Biochemist: The site on this target, type II secretion system protein E from the Terrabacteria group, combines a strand's backbone hydrogen-bonding groups with hydrophobic side chains and charges of both signs. How does a minibinder satisfy them together?

The target is: MVMMAGMELPLKAIREQVASSIELIIHQERLKDGTRKVVKVSEVQGMEGDTIVMQDLFVFHYAGIQNGIVKGNLKATGLRPQFLSKLTANGIEIPESVFEK

The 81-residue starting binder is: MDEELEKLIKLIYENFSELDEESSQDAISILVQLAKMIKKGKFKEAELDKIETEDSTIYILRVEKDGKVFLRLIYETEKDN

Here is the predicted structure of the unmutated complex.
Amino acid sequence: MVMMAGMELPLKAIREQVASSIELIIHQERLKDGTRKVVKVSEVQGMEGDTIVMQDLFVFHYAGIQNGIVKGNLKATGLRPQFLSKLTANGIEIPESVFEK
Amino acid sequence: MDEELEKLIKLIYENFSELDEESSQDAISILVQLAKMIKKGKFKEAELDKIETEDSTIYILRVEKDGKVFLRLIYETEKDN
Repeated sequence: MVMMAGMELPLKAIREQVASSIELIIHQERLKDGTRKVVKVSEVQGMEGDTIVMQDLFVFHYAGIQNGIVKGNLKATGLRPQFLSKLTANGIEIPESVFEK
Repeated sequence: MDEELEKLIKLIYENFSELDEESSQDAISILVQLAKMIKKGKFKEAELDKIETEDSTIYILRVEKDGKVFLRLIYETEKDN
């Protein structure tokens, strides 16, 4: 997925910084009930040639509509982010269980 | 610029607080903790860029520590119009 939907400019910025910093991408959509929900959280892991390699950490799981409201949960994919060591080095402690299924 | 950062932090809190019930609380804690650290001024330099496309508004938050980029966060949301 070389070209991300609607992300040409951010992709260029990510490319320039991939090797040196934590890169997180949060995608929020307007759902059918008119609410806005985070549907994906991804970590940029690096480059394969000219392609940015990303890892989805959380994905929204649709569970239907109840009383006109979209139901669902943002769920961990089970993949462990590479940035945890950077956070720990800067005094930010996040339990690894956050990223477990 | 400070207004755009506050708007982004508010968007993060609003979305993650709604999903912060029961089973999703642990799944979102990294973003909540990062937003809290930014709001408390743990990182002295944060820059926010805003990019408009036909379908999306894209916020690019760049947080620096000691003159180096520590975090880049990209928040893409569908446009209101």

Structural biologist: All structures and binding effects here are computed, with no experimental measurement behind them. The binder's third strand pairs with the target strand from Ile22 to Gln28, while its second helix meets target Phe58, Ile92, Ile94 and Phe99. Each mutant is compared with the template, the best binder so far.

Biochemist: What do Leu34→Ile and Glu78→Lys do?

Structural biologist: Predicted affinity is about the same, so the template stays. Lys78 removes a like-charge pairing with target Glu29 but loses the hydrogen bond to target Arg30's backbone, while Ile34 remains peripheral. Gains and losses may cancel.

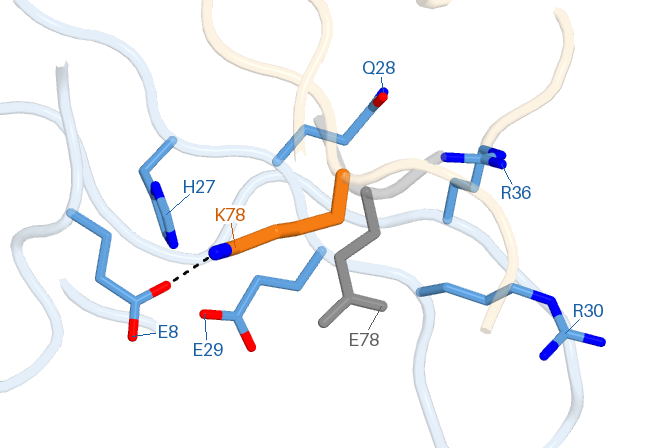
Glu78→Lys, with the old side chain gray, the new one orange and target residues, including Glu29, Arg30 and Arg36, blue. Throughout, dashed lines are the polar contacts of just the one model drawn; the description keeps to bonds found in a majority of the models.

Biochemist: And Ile30→Leu with Tyr75→Phe?

Structural biologist: The calculation has no real preference, and neither is kept. Leu30 retains target Phe99 but loses Phe83 and Ile94. Phe75 still rests on target Ile26 without bonding to Gln28, suggesting that the tyrosine hydroxyl is dispensable.

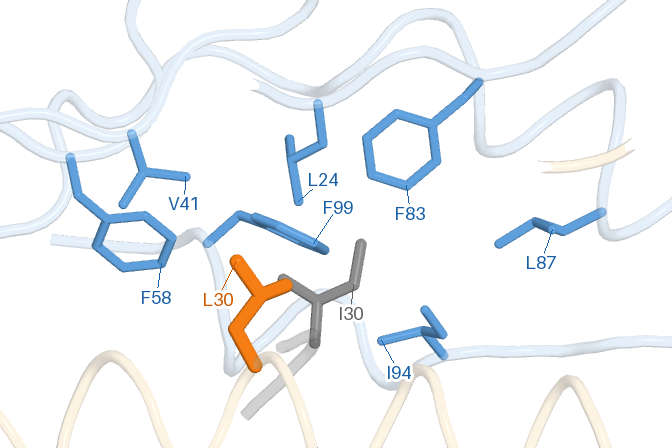
Ile30→Leu among target Phe58, Phe83, Ile94 and Phe99.

Biochemist: What about Leu19→Gly and Glu76→Lys?

Structural biologist: This is a better predicted binder and becomes the template. Gly19 gives up packing against target Leu74. Lys76 keeps the strand pairing and trades a hydrogen bond to target His27 for one to Glu8's backbone, a suitable partner for an amine. Binder Arg72 also gains a salt bridge to target Glu23. Either change could be responsible.

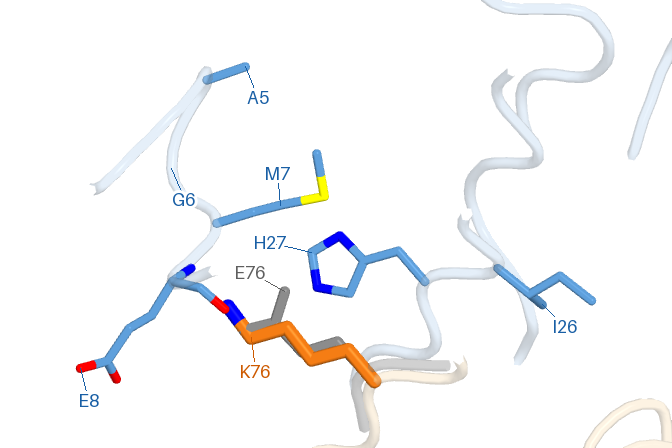
Glu76→Lys near target Glu8, Ile26 and His27.

Biochemist: How do Ile30→Leu and Tyr75→Asn fare?

Structural biologist: Predicted affinity decreases sharply. The template's Ile30 meets target Phe58 and Phe99, and its Tyr75 lies against target Ile26 and Gln28, but the mutant cannot be placed reliably. Since Leu30 is tolerated alongside Phe75, I suspect the missing ring.

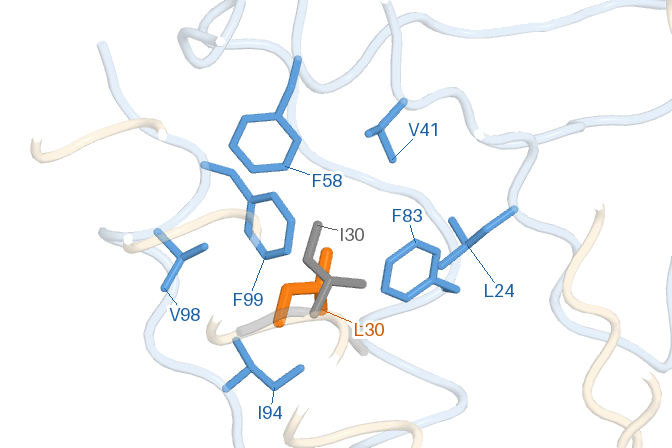
Ile30→Leu with target Phe58, Ile94 and Phe99.

Biochemist: And Lys36→Ala with Tyr75→Ser?

Structural biologist: The calculation strongly disfavors them and finds no dependable binding arrangement. Binder Lys36 only grazes target Ile92, so the likelier cause is that serine is too small to replace the ring against target Ile26 and Gln28.

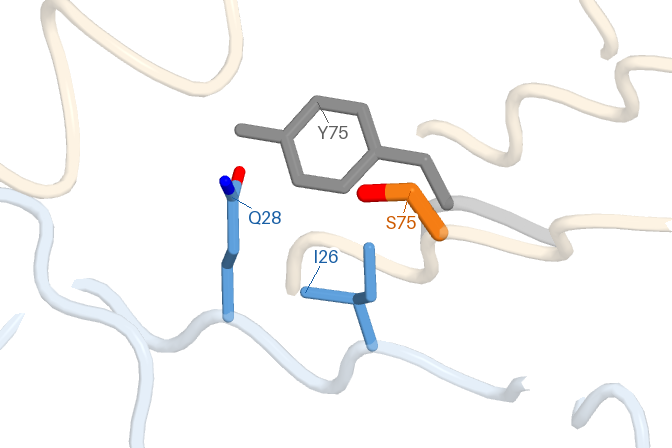
Tyr75→Ser beside target Ile26 and Gln28.

Biochemist: What happens with Leu73→Gln, Lys76→Leu and Thr77→Val?

Structural biologist: That mutant is a poorer predicted binder, and it docks differently. Gln73 loses the packing against target Ile26, Leu76 loses the strand pairing, and Val77 meets target Pro10. Altering the strand's pattern of polar and hydrophobic side chains may encourage another alignment.

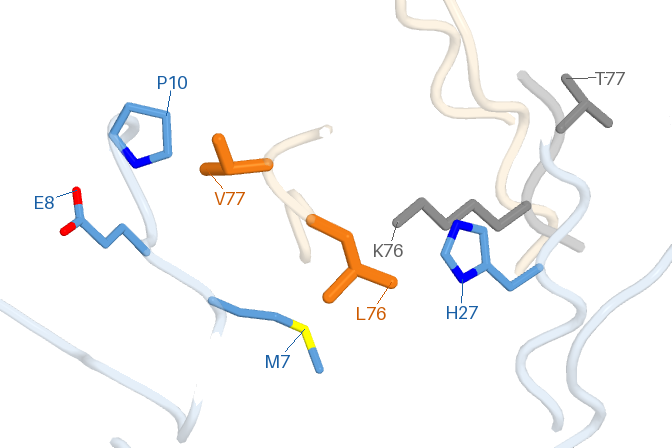
Lys76→Leu and Thr77→Val near target Glu8, Pro10 and His27, with the old binder superimposed on the new pose.

Biochemist: What of Ile30→Leu with Tyr75→Gly?

Structural biologist: Predicted affinity falls steeply, and the binder's placement is uncertain. Glycine offers nothing to cover target Ile26 and Gln28 and tends to destabilize strands, which probably matters more than reshaping binder residue 30.

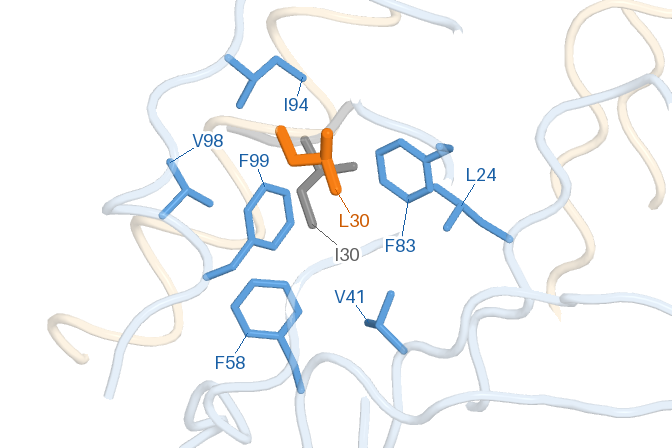
Ile30→Leu near target Leu24, Phe58 and Phe99.

Biochemist: And Asp55→Glu with Tyr75→Arg?

Structural biologist: This is a far poorer predicted binder, with no trustworthy pose. Glu55 preserves a negative charge that sits near target Glu8 in the template. Arginine is large, so bulk alone seems unable to replace the binder's aromatic ring against target Ile26.

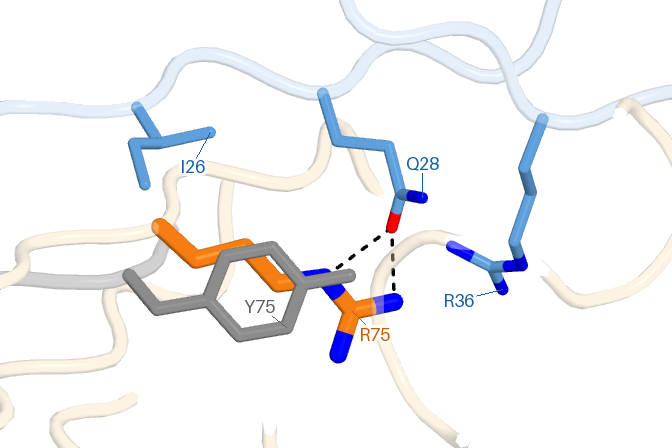
Tyr75→Arg with target Ile26, Gln28 and Arg36.

Biochemist: How about Phe70→Ile and Arg72→Leu?

Structural biologist: They are heavily disfavored by the calculation, which settles on no clear complex. In the template, both positions pair with the target strand; Phe70 also contacts target Ile22 and Asn90, and Arg72 forms the salt bridge with target Glu23. Leucine cannot supply that charge, and isoleucine may fit the ring's space badly.

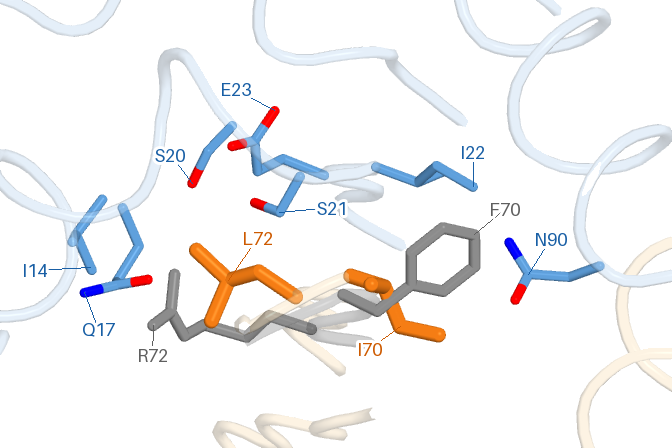
Phe70→Ile and Arg72→Leu near target Ile22, Glu23 and Asn90.

Biochemist: What follows from Arg62→Glu, Phe70→Tyr and Glu78→Arg?

Structural biologist: A large decrease in predicted affinity, without a reliable structure to explain it. Tyr70 might bury a hydroxyl near target Ile22, and Arg78 might repel target Arg30 and Arg36. Binder Arg62 has no consistent target contact, but reversing its charge could affect the fold.

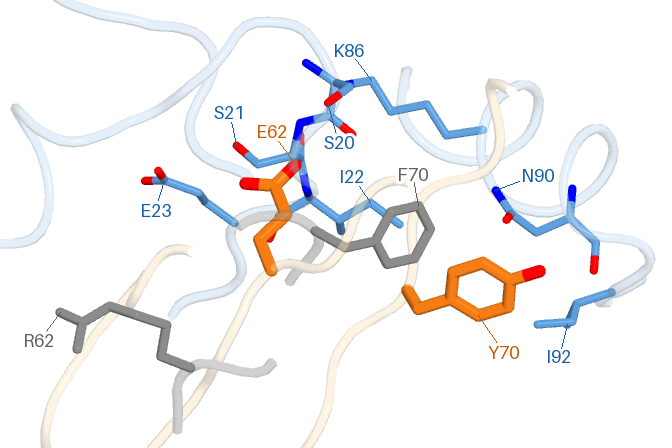
Phe70→Tyr and Arg62→Glu, overlaid on the template's pose, with target Ile22, Glu23 and Asn90.

Biochemist: And Phe70→Thr with Lys76→Leu?

Structural biologist: The mutant is a much poorer predicted binder, and its docking is unresolved. Threonine removes the ring that meets target Ile22 and Asn90, while leucine's side chain cannot bond to target Glu8's backbone. Both losses may count, and the template stays.

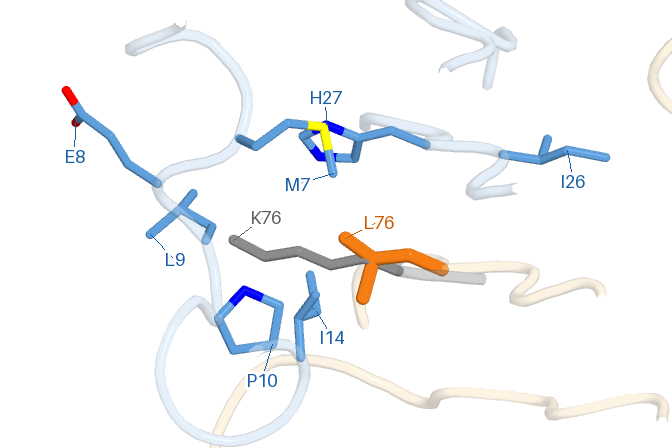
Lys76→Leu beside target Glu8, Ile26 and His27.

Biochemist: What about Ser56→Tyr and Ile58→Tyr?

Structural biologist: Predicted affinity increases, and both enter the template. The contacts do not explain why: Tyr56 merely brushes target Glu29, where serine has no steady partner, and Tyr58 loses isoleucine's contact with target Pro10.

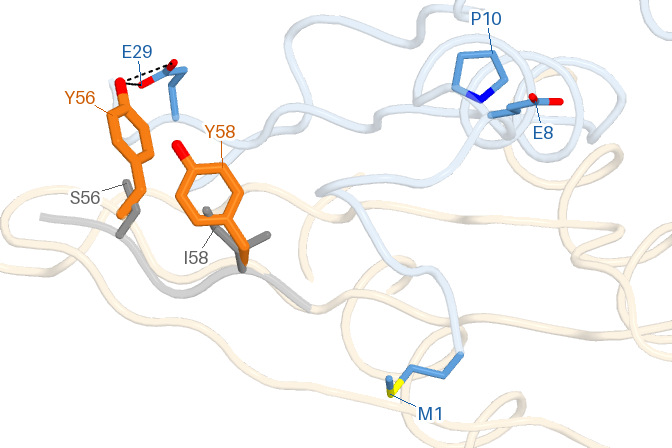
Ser56→Tyr and Ile58→Tyr with target Glu8, Pro10 and Glu29.

Biochemist: How do Leu71→Gln and Asp80→Leu compare?

Structural biologist: The calculation strongly disfavors them, and the binder shifts. Polar Gln71 only skims target Ile22, where leucine packs. Leu80 reaches target Arg30 but forfeits the salt bridge to Arg36. Each change plausibly spoils a chemical match.

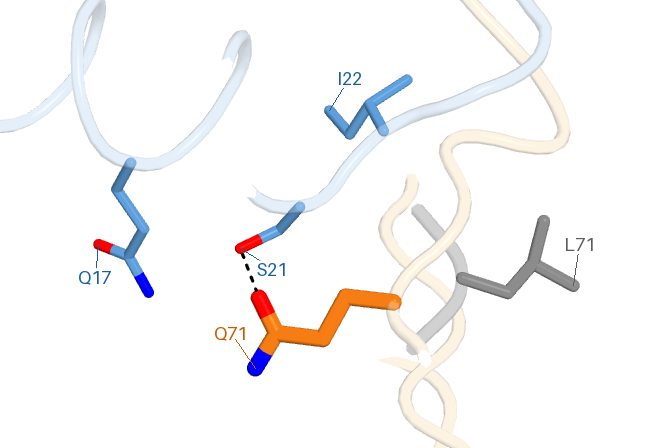
Leu71→Gln near target Gln17, Ser21 and Ile22.

Biochemist: And Ile30→Leu with Leu71→Met?

Structural biologist: This pair is favored by the calculation and carried forward. Met71 preserves the packing against target Ile22, while Leu30 keeps target Phe99 but loses Phe58 and Ile94. Binder Leu34, Phe43 and Phe70 gain contacts with target Ile94, Ile92 and Leu87, respectively, so the hydrophobic face may settle better as a whole.

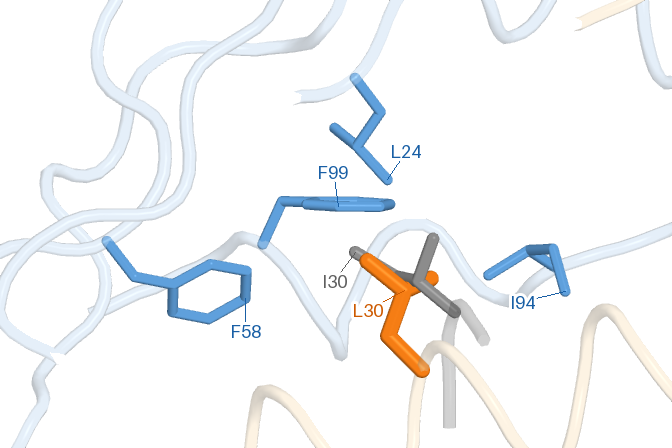
Ile30→Leu among target Leu24, Phe58, Ile94 and Phe99.

Biochemist: What do Phe16→Arg and Phe43→Ile do?

Structural biologist: They leave predicted affinity essentially unchanged and are not kept. The rings' contacts with target Val38 and Ile92 disappear, but binder Ser17 and Ser23 gain hydrogen bonds to the target backbone at Arg36 and Val38, perhaps compensating.

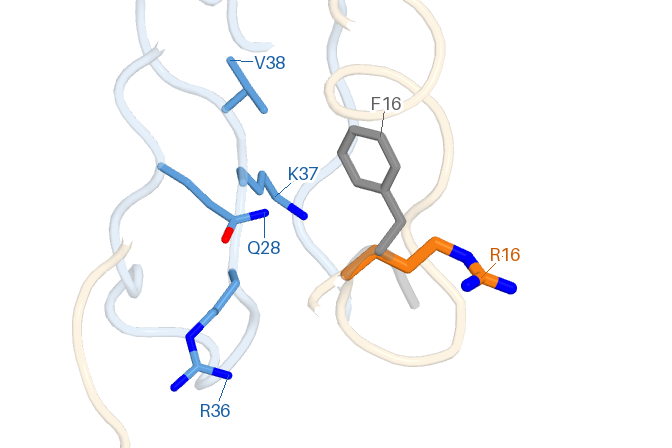
Phe16→Arg beside target Gln28, Arg36 and Val38.

Biochemist: What about Asp20→Leu, Ser23→Ile and Tyr58→Asn?

Structural biologist: Predicted affinity decreases greatly. Leu20 loses the salt bridge to target Lys37, Ile23 loses a backbone hydrogen bond with target Leu74, and residue 58 moves from target Met7 to Pro10. Binder Glu22 picks up target Lys37, apparently without making up the difference.

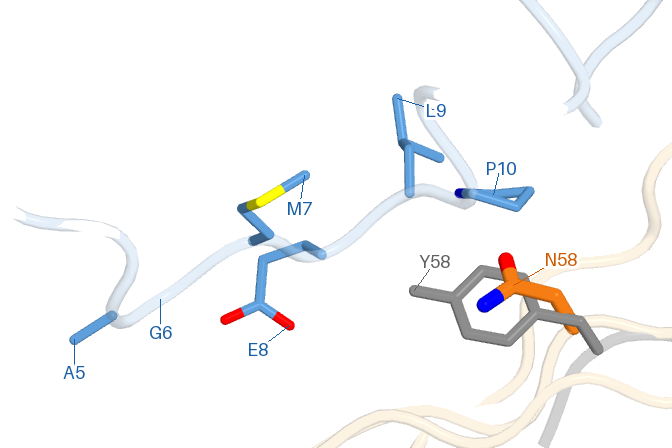
Tyr58→Asn near target Met7, Glu8 and Pro10.

Biochemist: And Asp26→Leu, Met37→Gly and Glu78→Gln?

Structural biologist: They give a better predicted binder, which becomes the template. Leu26 keeps target Phe58 and adds Leu74 and Lys75, a largely hydrophobic setting that should suit it better than aspartate. Gln78 retains glutamate's hydrogen bonds without the like charge beside target Glu29. These gains may outweigh the packing that Gly37 surrenders at target Ile92.

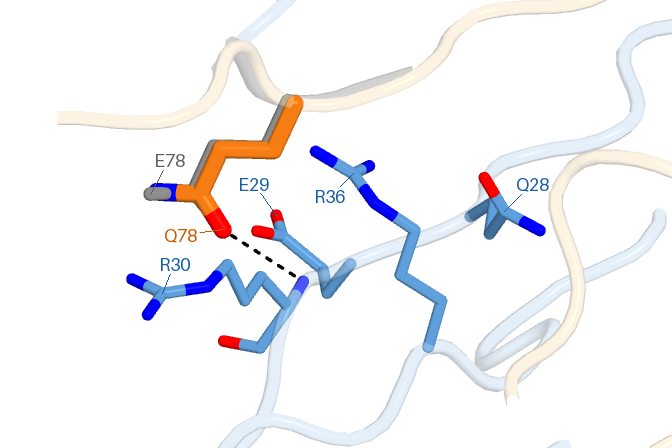
Glu78→Gln with target Gln28, Glu29, Arg30 and Arg36.

Biochemist: How do Ser24→Tyr and Ile38→Tyr fare?

Structural biologist: The calculation disfavors them by a wide margin. Binder Ser24 nestles against target Val38 and bonds to its backbone, while binder Ile38 lightly touches target Ile92. Neither tyrosine finds a lasting contact, and the binder moves, suggesting that one or both rings are too bulky.

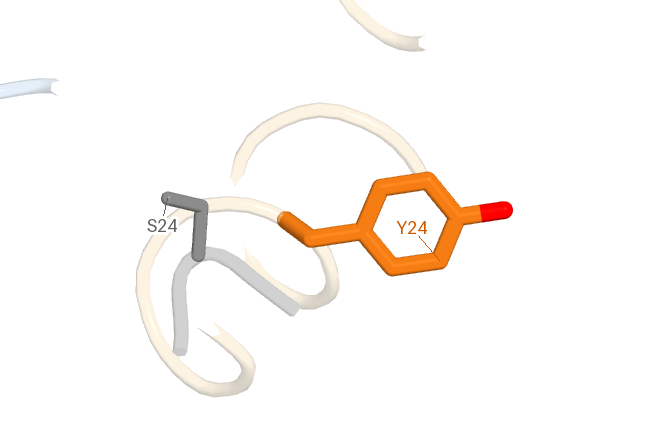
Ser24→Tyr, with the old binder superimposed on the new pose and no target residue near enough to show.

Biochemist: Which design is best overall?

Structural biologist: The current template, a far better predicted binder than the start, with a confidently modelled interface. It carries Leu19→Gly, Asp26→Leu, Ile30→Leu, Met37→Gly, Ser56→Tyr, Ile58→Tyr, Leu71→Met, Glu76→Lys and Glu78→Gln.

Its sequence is: MDEELEKLIKLIYENFSEGDEESSQLAISLLVQLAKGIKKGKFKEAELDKIETEDYTYYILRVEKDGKVFMRLIYKTQKDN

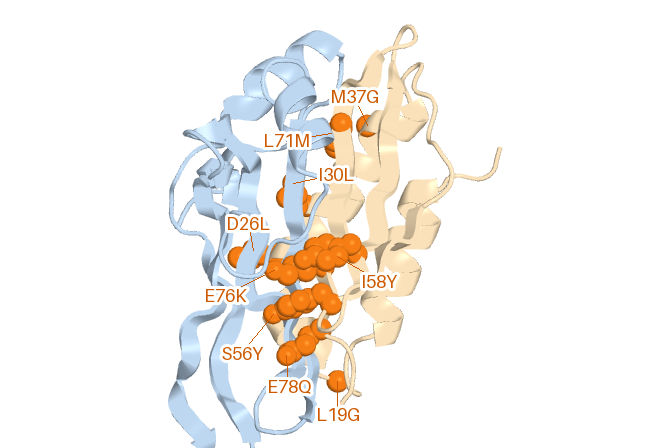
The final complex, with the target pale blue, the binder pale orange and side chains that differ from the start as orange spheres.

Biochemist: So what does this target want from a binder?

Structural biologist: The changes come in groups, so individual preferences are inferences. The predictions favor a binder strand, residues 70 to 78, paired with target Ile22 through Gln28. Along it, they favor Phe70 and a hydrophobic residue 71 against target Ile22, Arg72 opposite target Glu23, a hydrophobic residue 73, an aromatic ring at 75 over target Ile26, Lys76 by target His27, and neutral, polar Gln78 beside target Glu29.

Around that strand, they favor binder leucines at 26, 30 and 34 on the target's hydrophobic patch, and tyrosines at 56 and 58, which in the final model hydrogen-bond to target Glu29 and Glu8's backbone. Binder Asp20 and Asp80 answer the positive charges of target Lys37, Arg30 and Arg36. The predictions disfavor mutants that lose the ring at binder position 75, replace Phe70, put glutamine at 71 or 73, remove those aspartates, or place bulky rings at 24 and 38.